# Editing a nanobody against a ribonuclease P protein

## The starting design

The starting design is a nanobody that sits with all three CDR loops against the ribonuclease P protein component from Micrococcales. Nothing here has been measured: structures and outcomes alike come from a computational model.

Target: MLRGSRDGRRRRRAGTPFLVVHVSVPAVSATDDASSPCPRVGLVVSRAVGNAVVRNRTSRRLRSLVRERLKDLPDGTDLVVRALPPAAAASTQQLAGALDEGLARVMERVA

Starting nanobody: DVQLVESGGGLVQPGGSLRLSCAASESIASMLVIAWYRQGPGEQRELVAVISDDGDTFYADSVKGRFTISRDNAKNMVYLLMSNLRPEDTAVYYCNRDGEGPWGQGTQVTVSS

A model of the two together, with the target as the first chain:
Amino acid sequence: MLRGSRDGRRRRRAGTPFLVVHVSVPAVSATDDASSPCPRVGLVVSRAVGNAVVRNRTSRRLRSLVRERLKDLPDGTDLVVRALPPAAAASTQQLAGALDEGLARVMERVA
Amino acid sequence: DVQLVESGGGLVQPGGSLRLSCAASESIASMLVIAWYRQGPGEQRELVAVISDDGDTFYADSVKGRFTISRDNAKNMVYLLMSNLRPEDTAVYYCNRDGEGPWGQGTQVTVSS
Repeated sequence: MLRGSRDGRRRRRAGTPFLVVHVSVPAVSATDDASSPCPRVGLVVSRAVGNAVVRNRTSRRLRSLVRERLKDLPDGTDLVVRALPPAAAASTQQLAGALDEGLARVMERVA
Repeated sequence: DVQLVESGGGLVQPGGSLRLSCAASESIASMLVIAWYRQGPGEQRELVAVISDDGDTFYADSVKGRFTISRDNAKNMVYLLMSNLRPEDTAVYYCNRDGEGPWGQGTQVTVSS
């Protein structure tokens, strides 16, 4: 669960055919000195995506792609990526493209 | 809870065309992903087409090139234009958010010679 009870956080979502991206960022330029909080990431792969083997594989692929992109996220960002059923059969290029598009759209919307 | 109501099904000849409609009880602008599924007799429900809030689409291989999904946020409608229909397209068609329930009644499409 994102920090939904935190006052002032901005929350945005964007969908692609393969995945949905949710972000929550600090509302103001409040500089947090708490050891430079890194982005926090969650992955959600529901039962609609497939059996446990399929879901675990999908989760591993998405986690790897998300890890490569963490540097581009503002400090204090909470990110949740939710896989949709087409993700199970998607190529790595399709997943990467969807993630990049989703991230670009949510970061534009929070700006 | 948002209600999605399917309509536009019917009996059609092989090679024919049909347009299905999905009407939402509230704004679909906040629905990030909407999809069409279908379920043939004795089969599991399978994905047909997906459309995202910015218009990106995905099609199952079995319908690619023949079906077109579209959305009209102003009218709260999602459409599935089916062309060059085949007997194996016979199914109950459902629209749904991201493949999670609850499911509507669906609309029957029957393709027979």

Numbering runs sequentially along each chain and follows no antibody scheme. In CDR1, L32 lies against target R13, A14 and V20, and V33 against target L84. In CDR2, V50, S52, D56 and F58 cover target T16 to F18, with F58 also reaching P86. Binder D53 hydrogen-bonds to the target's G15 backbone and, like D54, forms a salt bridge with target R105. In CDR3, D98 and E100 pair with target R82.

Every edit is made on the binder, starting from the current lead, the best design so far.

## S52→K

Judged against the current lead, the S52→K variant's predicted hold on the target is far looser. Serine rests against target T16, whereas the lysine design has no reliable pose. A long, charged side chain probably lacks room here.

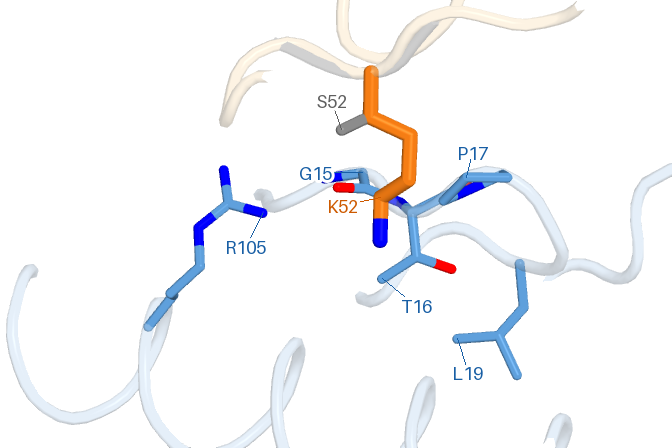
S52→K, overlaid on the earlier pose near target G15, T16, P17 and R105, with the old side chain gray, the new one orange and target residues blue. Dashes in these pictures mark polar contacts in a single prediction; the text follows the consensus of the predictions, so the two can differ.

## S52→N

The S52→N mutant is expected to bind less avidly than the current lead. Again the model cannot place the binder with confidence. Asparagine is neutral and only modestly larger than serine, which suggests that size matters beside target T16.

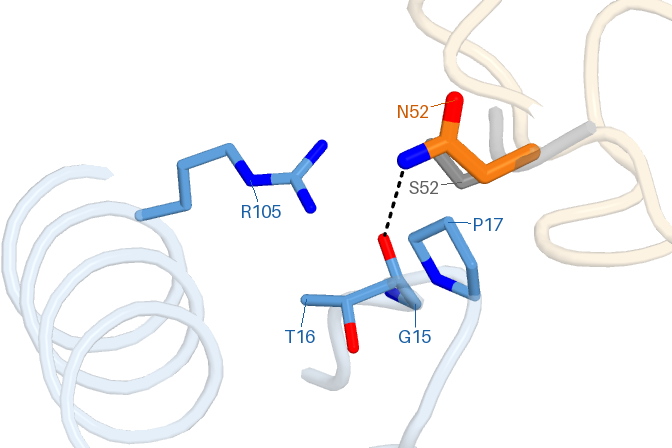
S52→N beside target G15, T16, P17 and R105.

## V50→F

Predicted binding strength for V50→F is far lower than for the current lead. Valine touches target P17, and with phenylalanine no dependable pose emerges. The ring may be too bulky to let CDR2 settle.

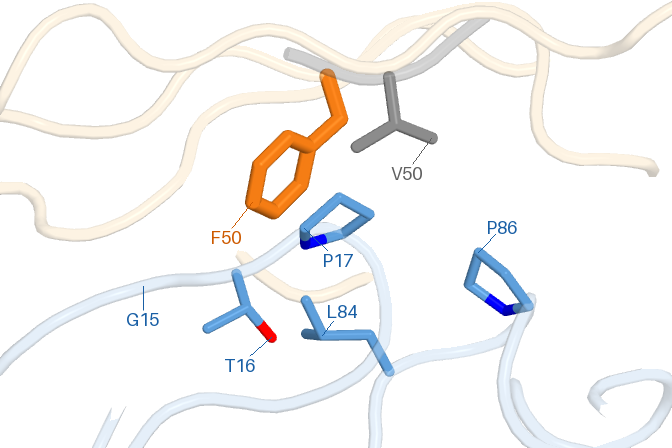
V50→F with target T16, P17, L84 and P86.

## D56→S

With D56→S, predicted affinity increases, and this design becomes the current lead. Both side chains lie against target P17, so the contacts do not explain the gain. Plausibly, shedding a negative charge helps beside a nonpolar proline and in the vicinity of target E101.

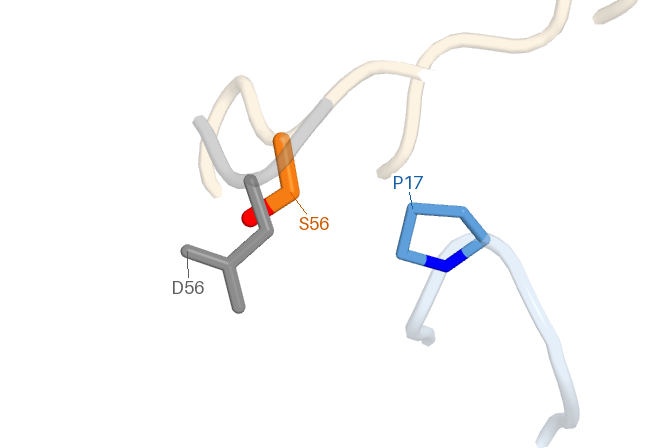
D56→S next to target P17.

## F58→L

The F58→L variant's modelled hold is firmer than the current lead's, and the edit is kept. In the preceding design, phenylalanine touches target F18 and P86. Leucine retains both and also reaches P17, although binder V50 loses a contact with P86. The smaller, more flexible side chain seems to fit better among these three rings.

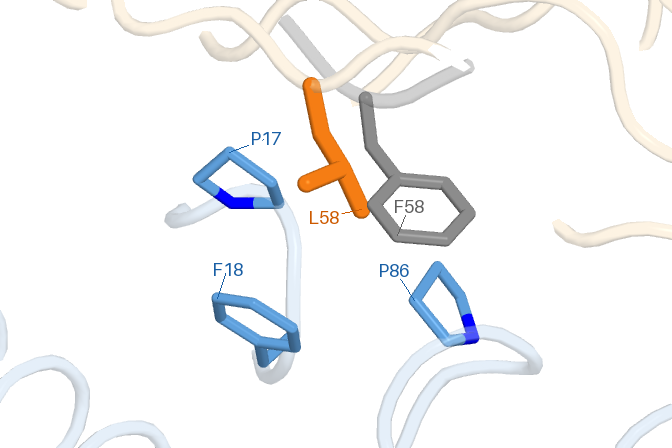
F58→L among target P17, F18 and P86.

## S30→R

The S30→R mutant is predicted to bind much as the current lead does, and is set aside. Serine and arginine, at the edge of CDR1, both merely graze target R13.

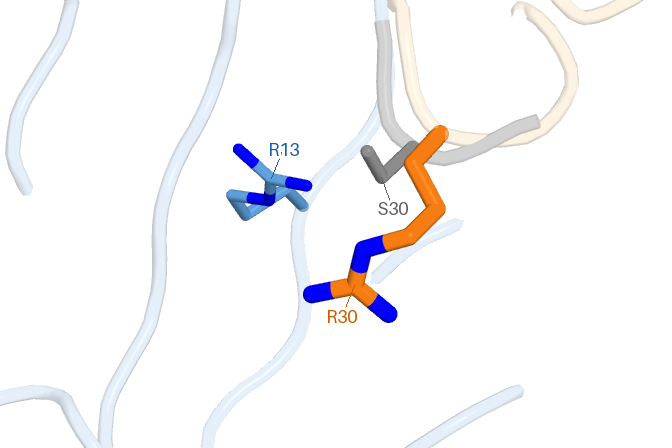
S30→R near target R13.

## D54→G and G99→M

Computed binding strength for D54→G with G99→M is higher than for the current lead, and both edits carry forward. Glycine 54 gives up a salt bridge to target R105 but removes a negative charge close to target E101. In CDR3, where glycine only brushes target A48 and P85, methionine lays a nonpolar chain across L84, P85 and P86.

Two hydrogen bonds also appear, from binder S52 to the target's G15 backbone and from binder S56 to target E101. Less repulsion and more packing could both help, but neither edit is tested alone.

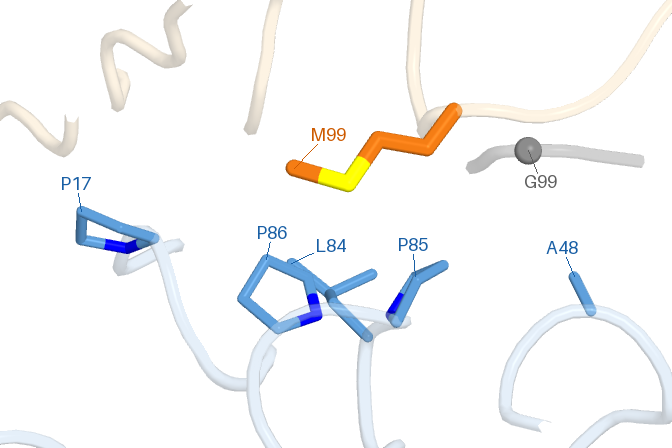
G99→M with target A48, L84, P85 and P86.

## M31→L and I34→V

With M31→L and I34→V together, predicted affinity roughly matches the current lead's, and neither is kept. These CDR1 positions make no lasting target contact before or after.

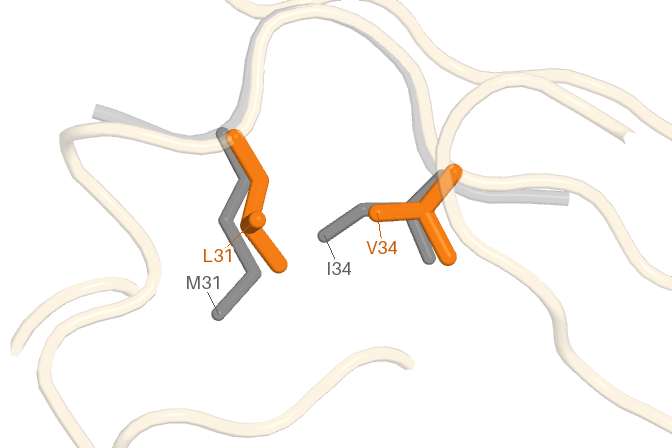
M31→L and I34→V, with no target residue close enough to draw.

## M31→L

With M31→L alone, the modelled hold is neither firmer nor looser, so the current lead stays. Leucine, like methionine, remains clear of the target.

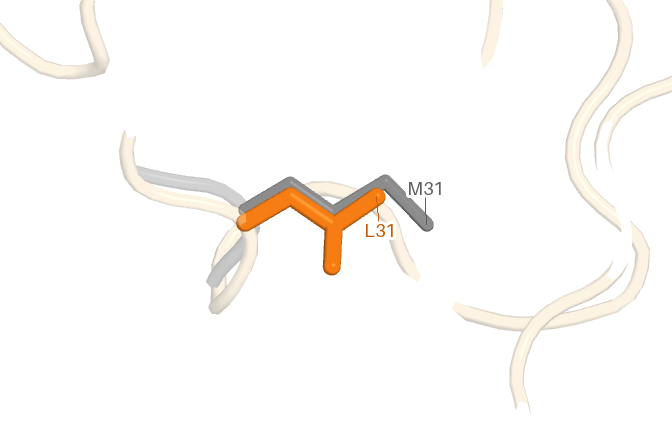
M31→L, with no target residue close enough to draw.

## S52→D

The S52→D mutant is expected to bind far less avidly than the current lead. Aspartate gains a salt bridge to target R105 and a contact with P17, but the hydrogen bond to the G15 backbone disappears, as does the one from binder S56 to target E101. All three replacements for S52 are larger and fare worse, suggesting a tight site suited to a small hydroxyl.

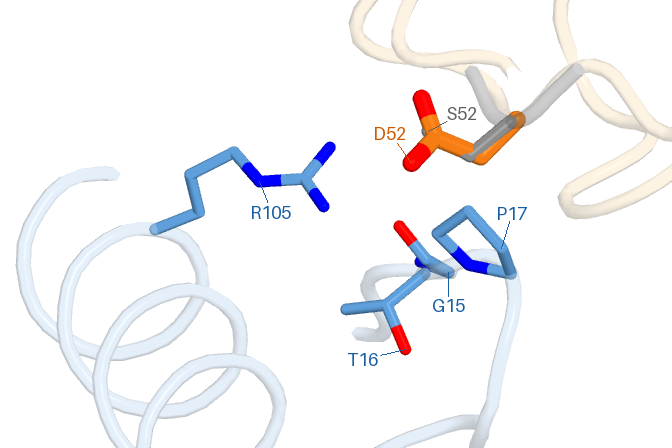
S52→D beside target G15, T16, P17 and R105.

## L58→P

Predicted binding strength for L58→P falls far below the current lead's. Proline keeps target P17 but loses F18 and P86, and the hydrogen bonds from binder S52 and S56 vanish too. Its short ring probably cannot span the patch, and may distort the CDR2 backbone.

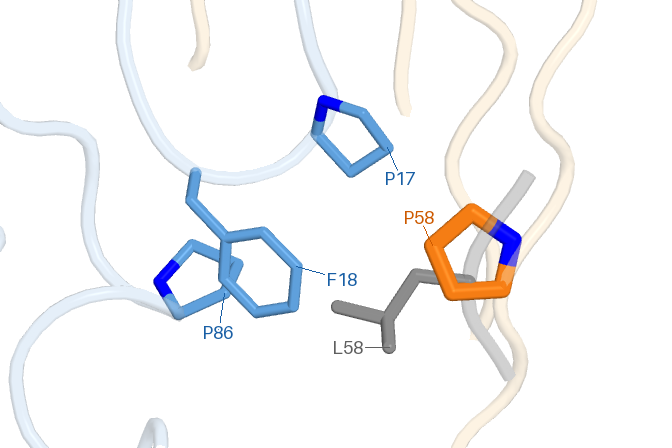
L58→P with target P17, F18 and P86.

## L32→N and L58→V

With L32→N and L58→V, computed affinity drops steeply relative to the current lead. Asparagine keeps target R13 and V20 but loses A14, while valine keeps P17 and F18 but loses P86. Both edits thin the nonpolar packing, and their shares of the loss cannot be separated.

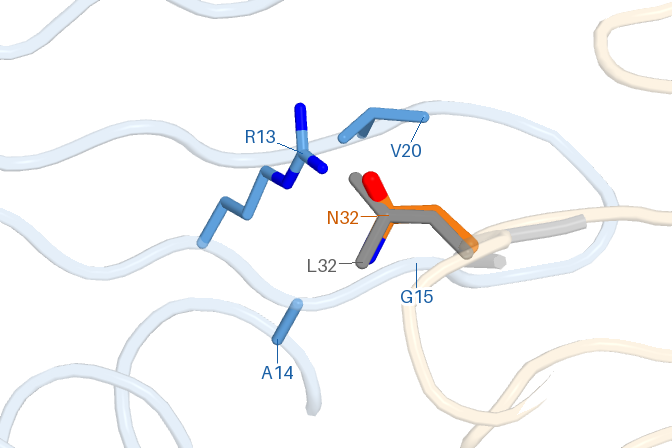
L32→N with target R13, A14, G15 and V20.

## S56→R

Judged against the current lead, the S56→R variant's predicted hold is about the same, and serine stays. Arginine still touches target P17 and replaces the hydrogen bond to E101 with a salt bridge. Meanwhile binder R97 comes close to the like-charged target R13, which may offset any gain.

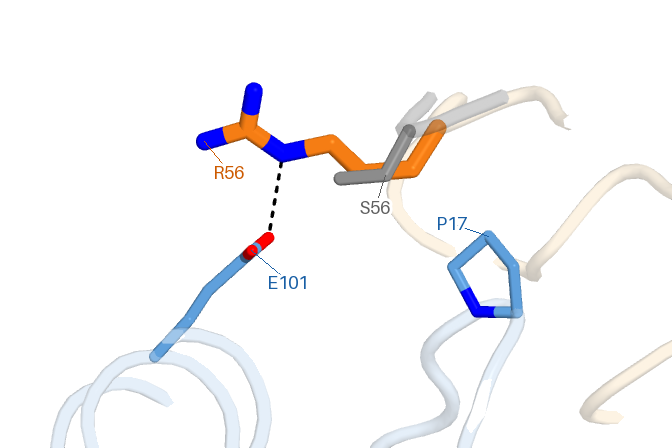
S56→R beside target P17 and E101.

## L32→H

The L32→H mutant is predicted to bind less avidly than the current lead. Histidine adds a hydrogen bond to target R13 and keeps V20 but, like asparagine, loses A14. Leucine's nonpolar fit appears to be worth more than the new polar contact.

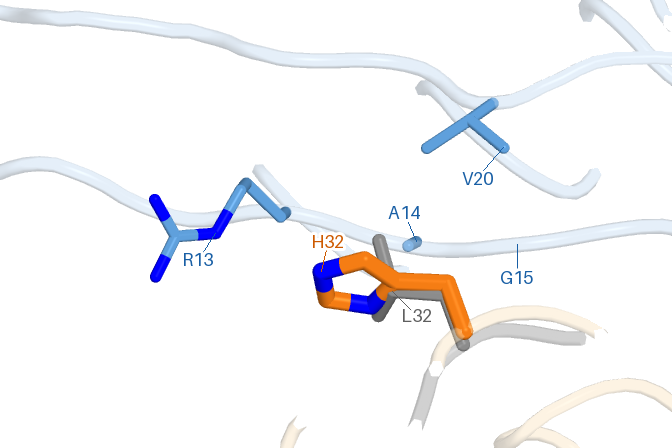
L32→H with target R13, A14, G15 and V20.

## D98→P

Modelled binding strength for D98→P is about level with the current lead's, so the edit is not adopted. The salt bridge to target R82 goes, and proline only skims L84. Binder M99 trades target P86 for A48 and R82. Either the bridge contributes little or this repacking compensates.

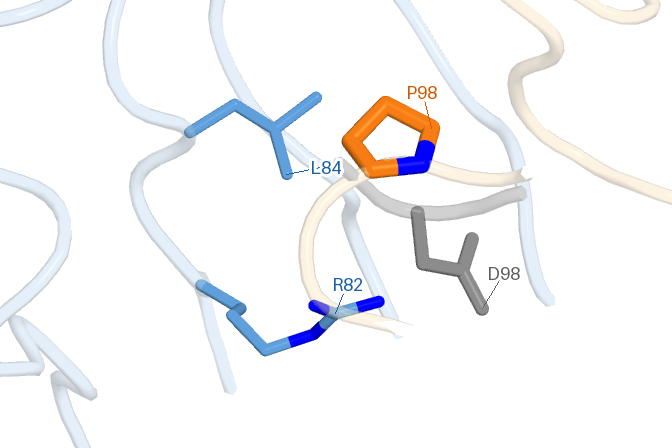
D98→P near target R82 and L84.

## V33→M and L58→I

With V33→M and L58→I, predicted affinity decreases sharply against the current lead. Methionine still meets target L84, and isoleucine still meets P17, F18 and P86. The contacts do not explain the loss, and neither edit can be singled out.

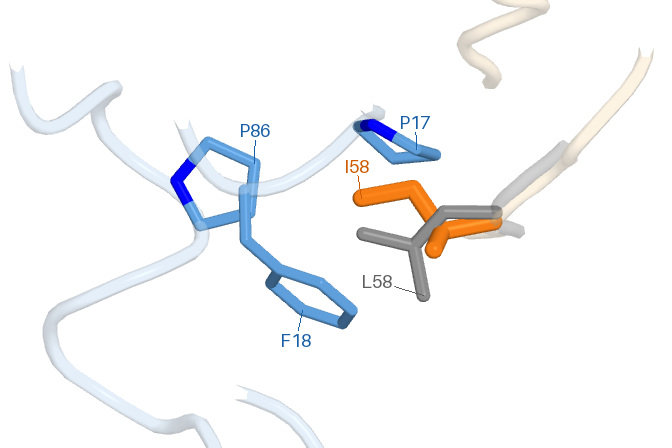
L58→I among target P17, F18 and P86.

## L58→K

The L58→K variant's computed hold is looser than the current lead's. Lysine reaches the same target residues, P17, F18 and P86, but brings a charge to a nonpolar patch. Taken together, the variants at 58 suggest that both shape and nonpolar character count.

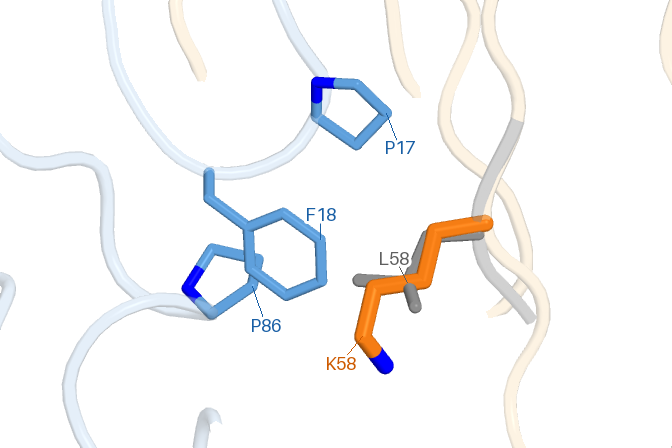
L58→K among target P17, F18 and P86.

## V33→Y

The V33→Y mutant is expected to bind less avidly than the current lead. Tyrosine keeps target L84 and adds V20, while binder E100 comes against target A48. Added contacts do not account for a loss; perhaps the larger side chain crowds the site.

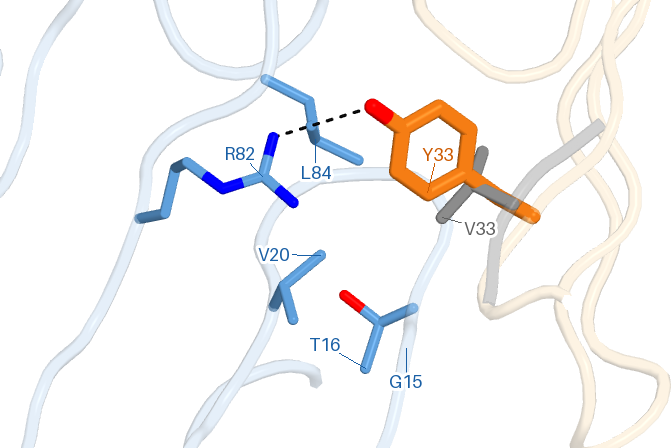
V33→Y with target G15, V20, R82 and L84.

## S56→K

Predicted binding strength for S56→K is about level with the current lead's, which stands. Lysine stays against target P17 and turns the E101 hydrogen bond into a salt bridge. Since serine, arginine and lysine perform alike, avoiding a negative charge seems to matter more than supplying a positive one.

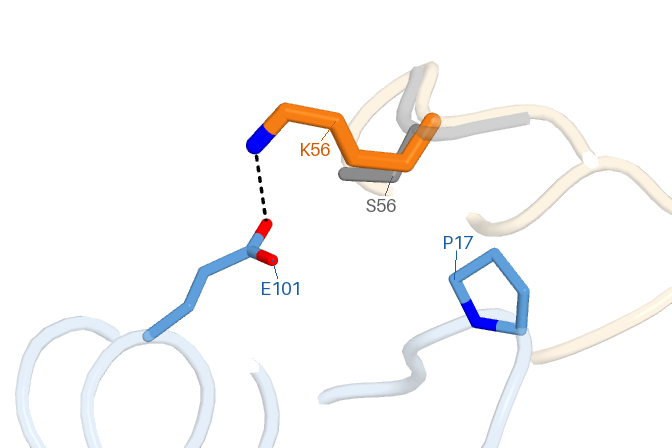
S56→K beside target P17 and E101.

## The resulting design

The best design carries D54→G, D56→S, F58→L and G99→M. It is predicted to bind far better than the start, with a confidently modelled interface.

Final nanobody: DVQLVESGGGLVQPGGSLRLSCAASESIASMLVIAWYRQGPGEQRELVAVISDGGSTLYADSVKGRFTISRDNAKNMVYLLMSNLRPEDTAVYYCNRDMEGPWGQGTQVTVSS

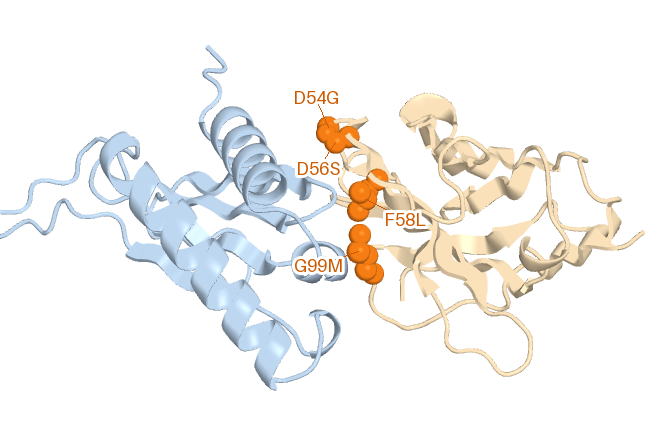
The whole final complex, with the target pale blue, the binder pale orange and the side chains that differ from the start as orange spheres.

## What this target wants from a binder

The predictions favor nonpolar side chains of moderate size: leucine at binder 58 against target P17, F18 and P86, leucine at 32 against R13, A14 and V20, and valines at 33 and 50 against L84 and P17. Methionine at 99 covers target L84 to P86, though its benefit is seen only together with glycine at 54.

Among polar positions, they favor serine at binder 52, bonded to the target's G15 backbone, and serine or a basic residue at 56, facing target E101. Binder D53 pairs with target G15 and R105 but is never varied. The salt bridge from binder D98 to target R82 appears replaceable, and the edits at binder 30, 31 and 34 make little difference.

The predictions disfavor larger residues at binder 52, aromatic bulk at 33 and 50, polar residues at 32, proline or lysine at 58, and aspartate at 56. On this surface, a new salt bridge or hydrogen bond does not by itself raise predicted affinity.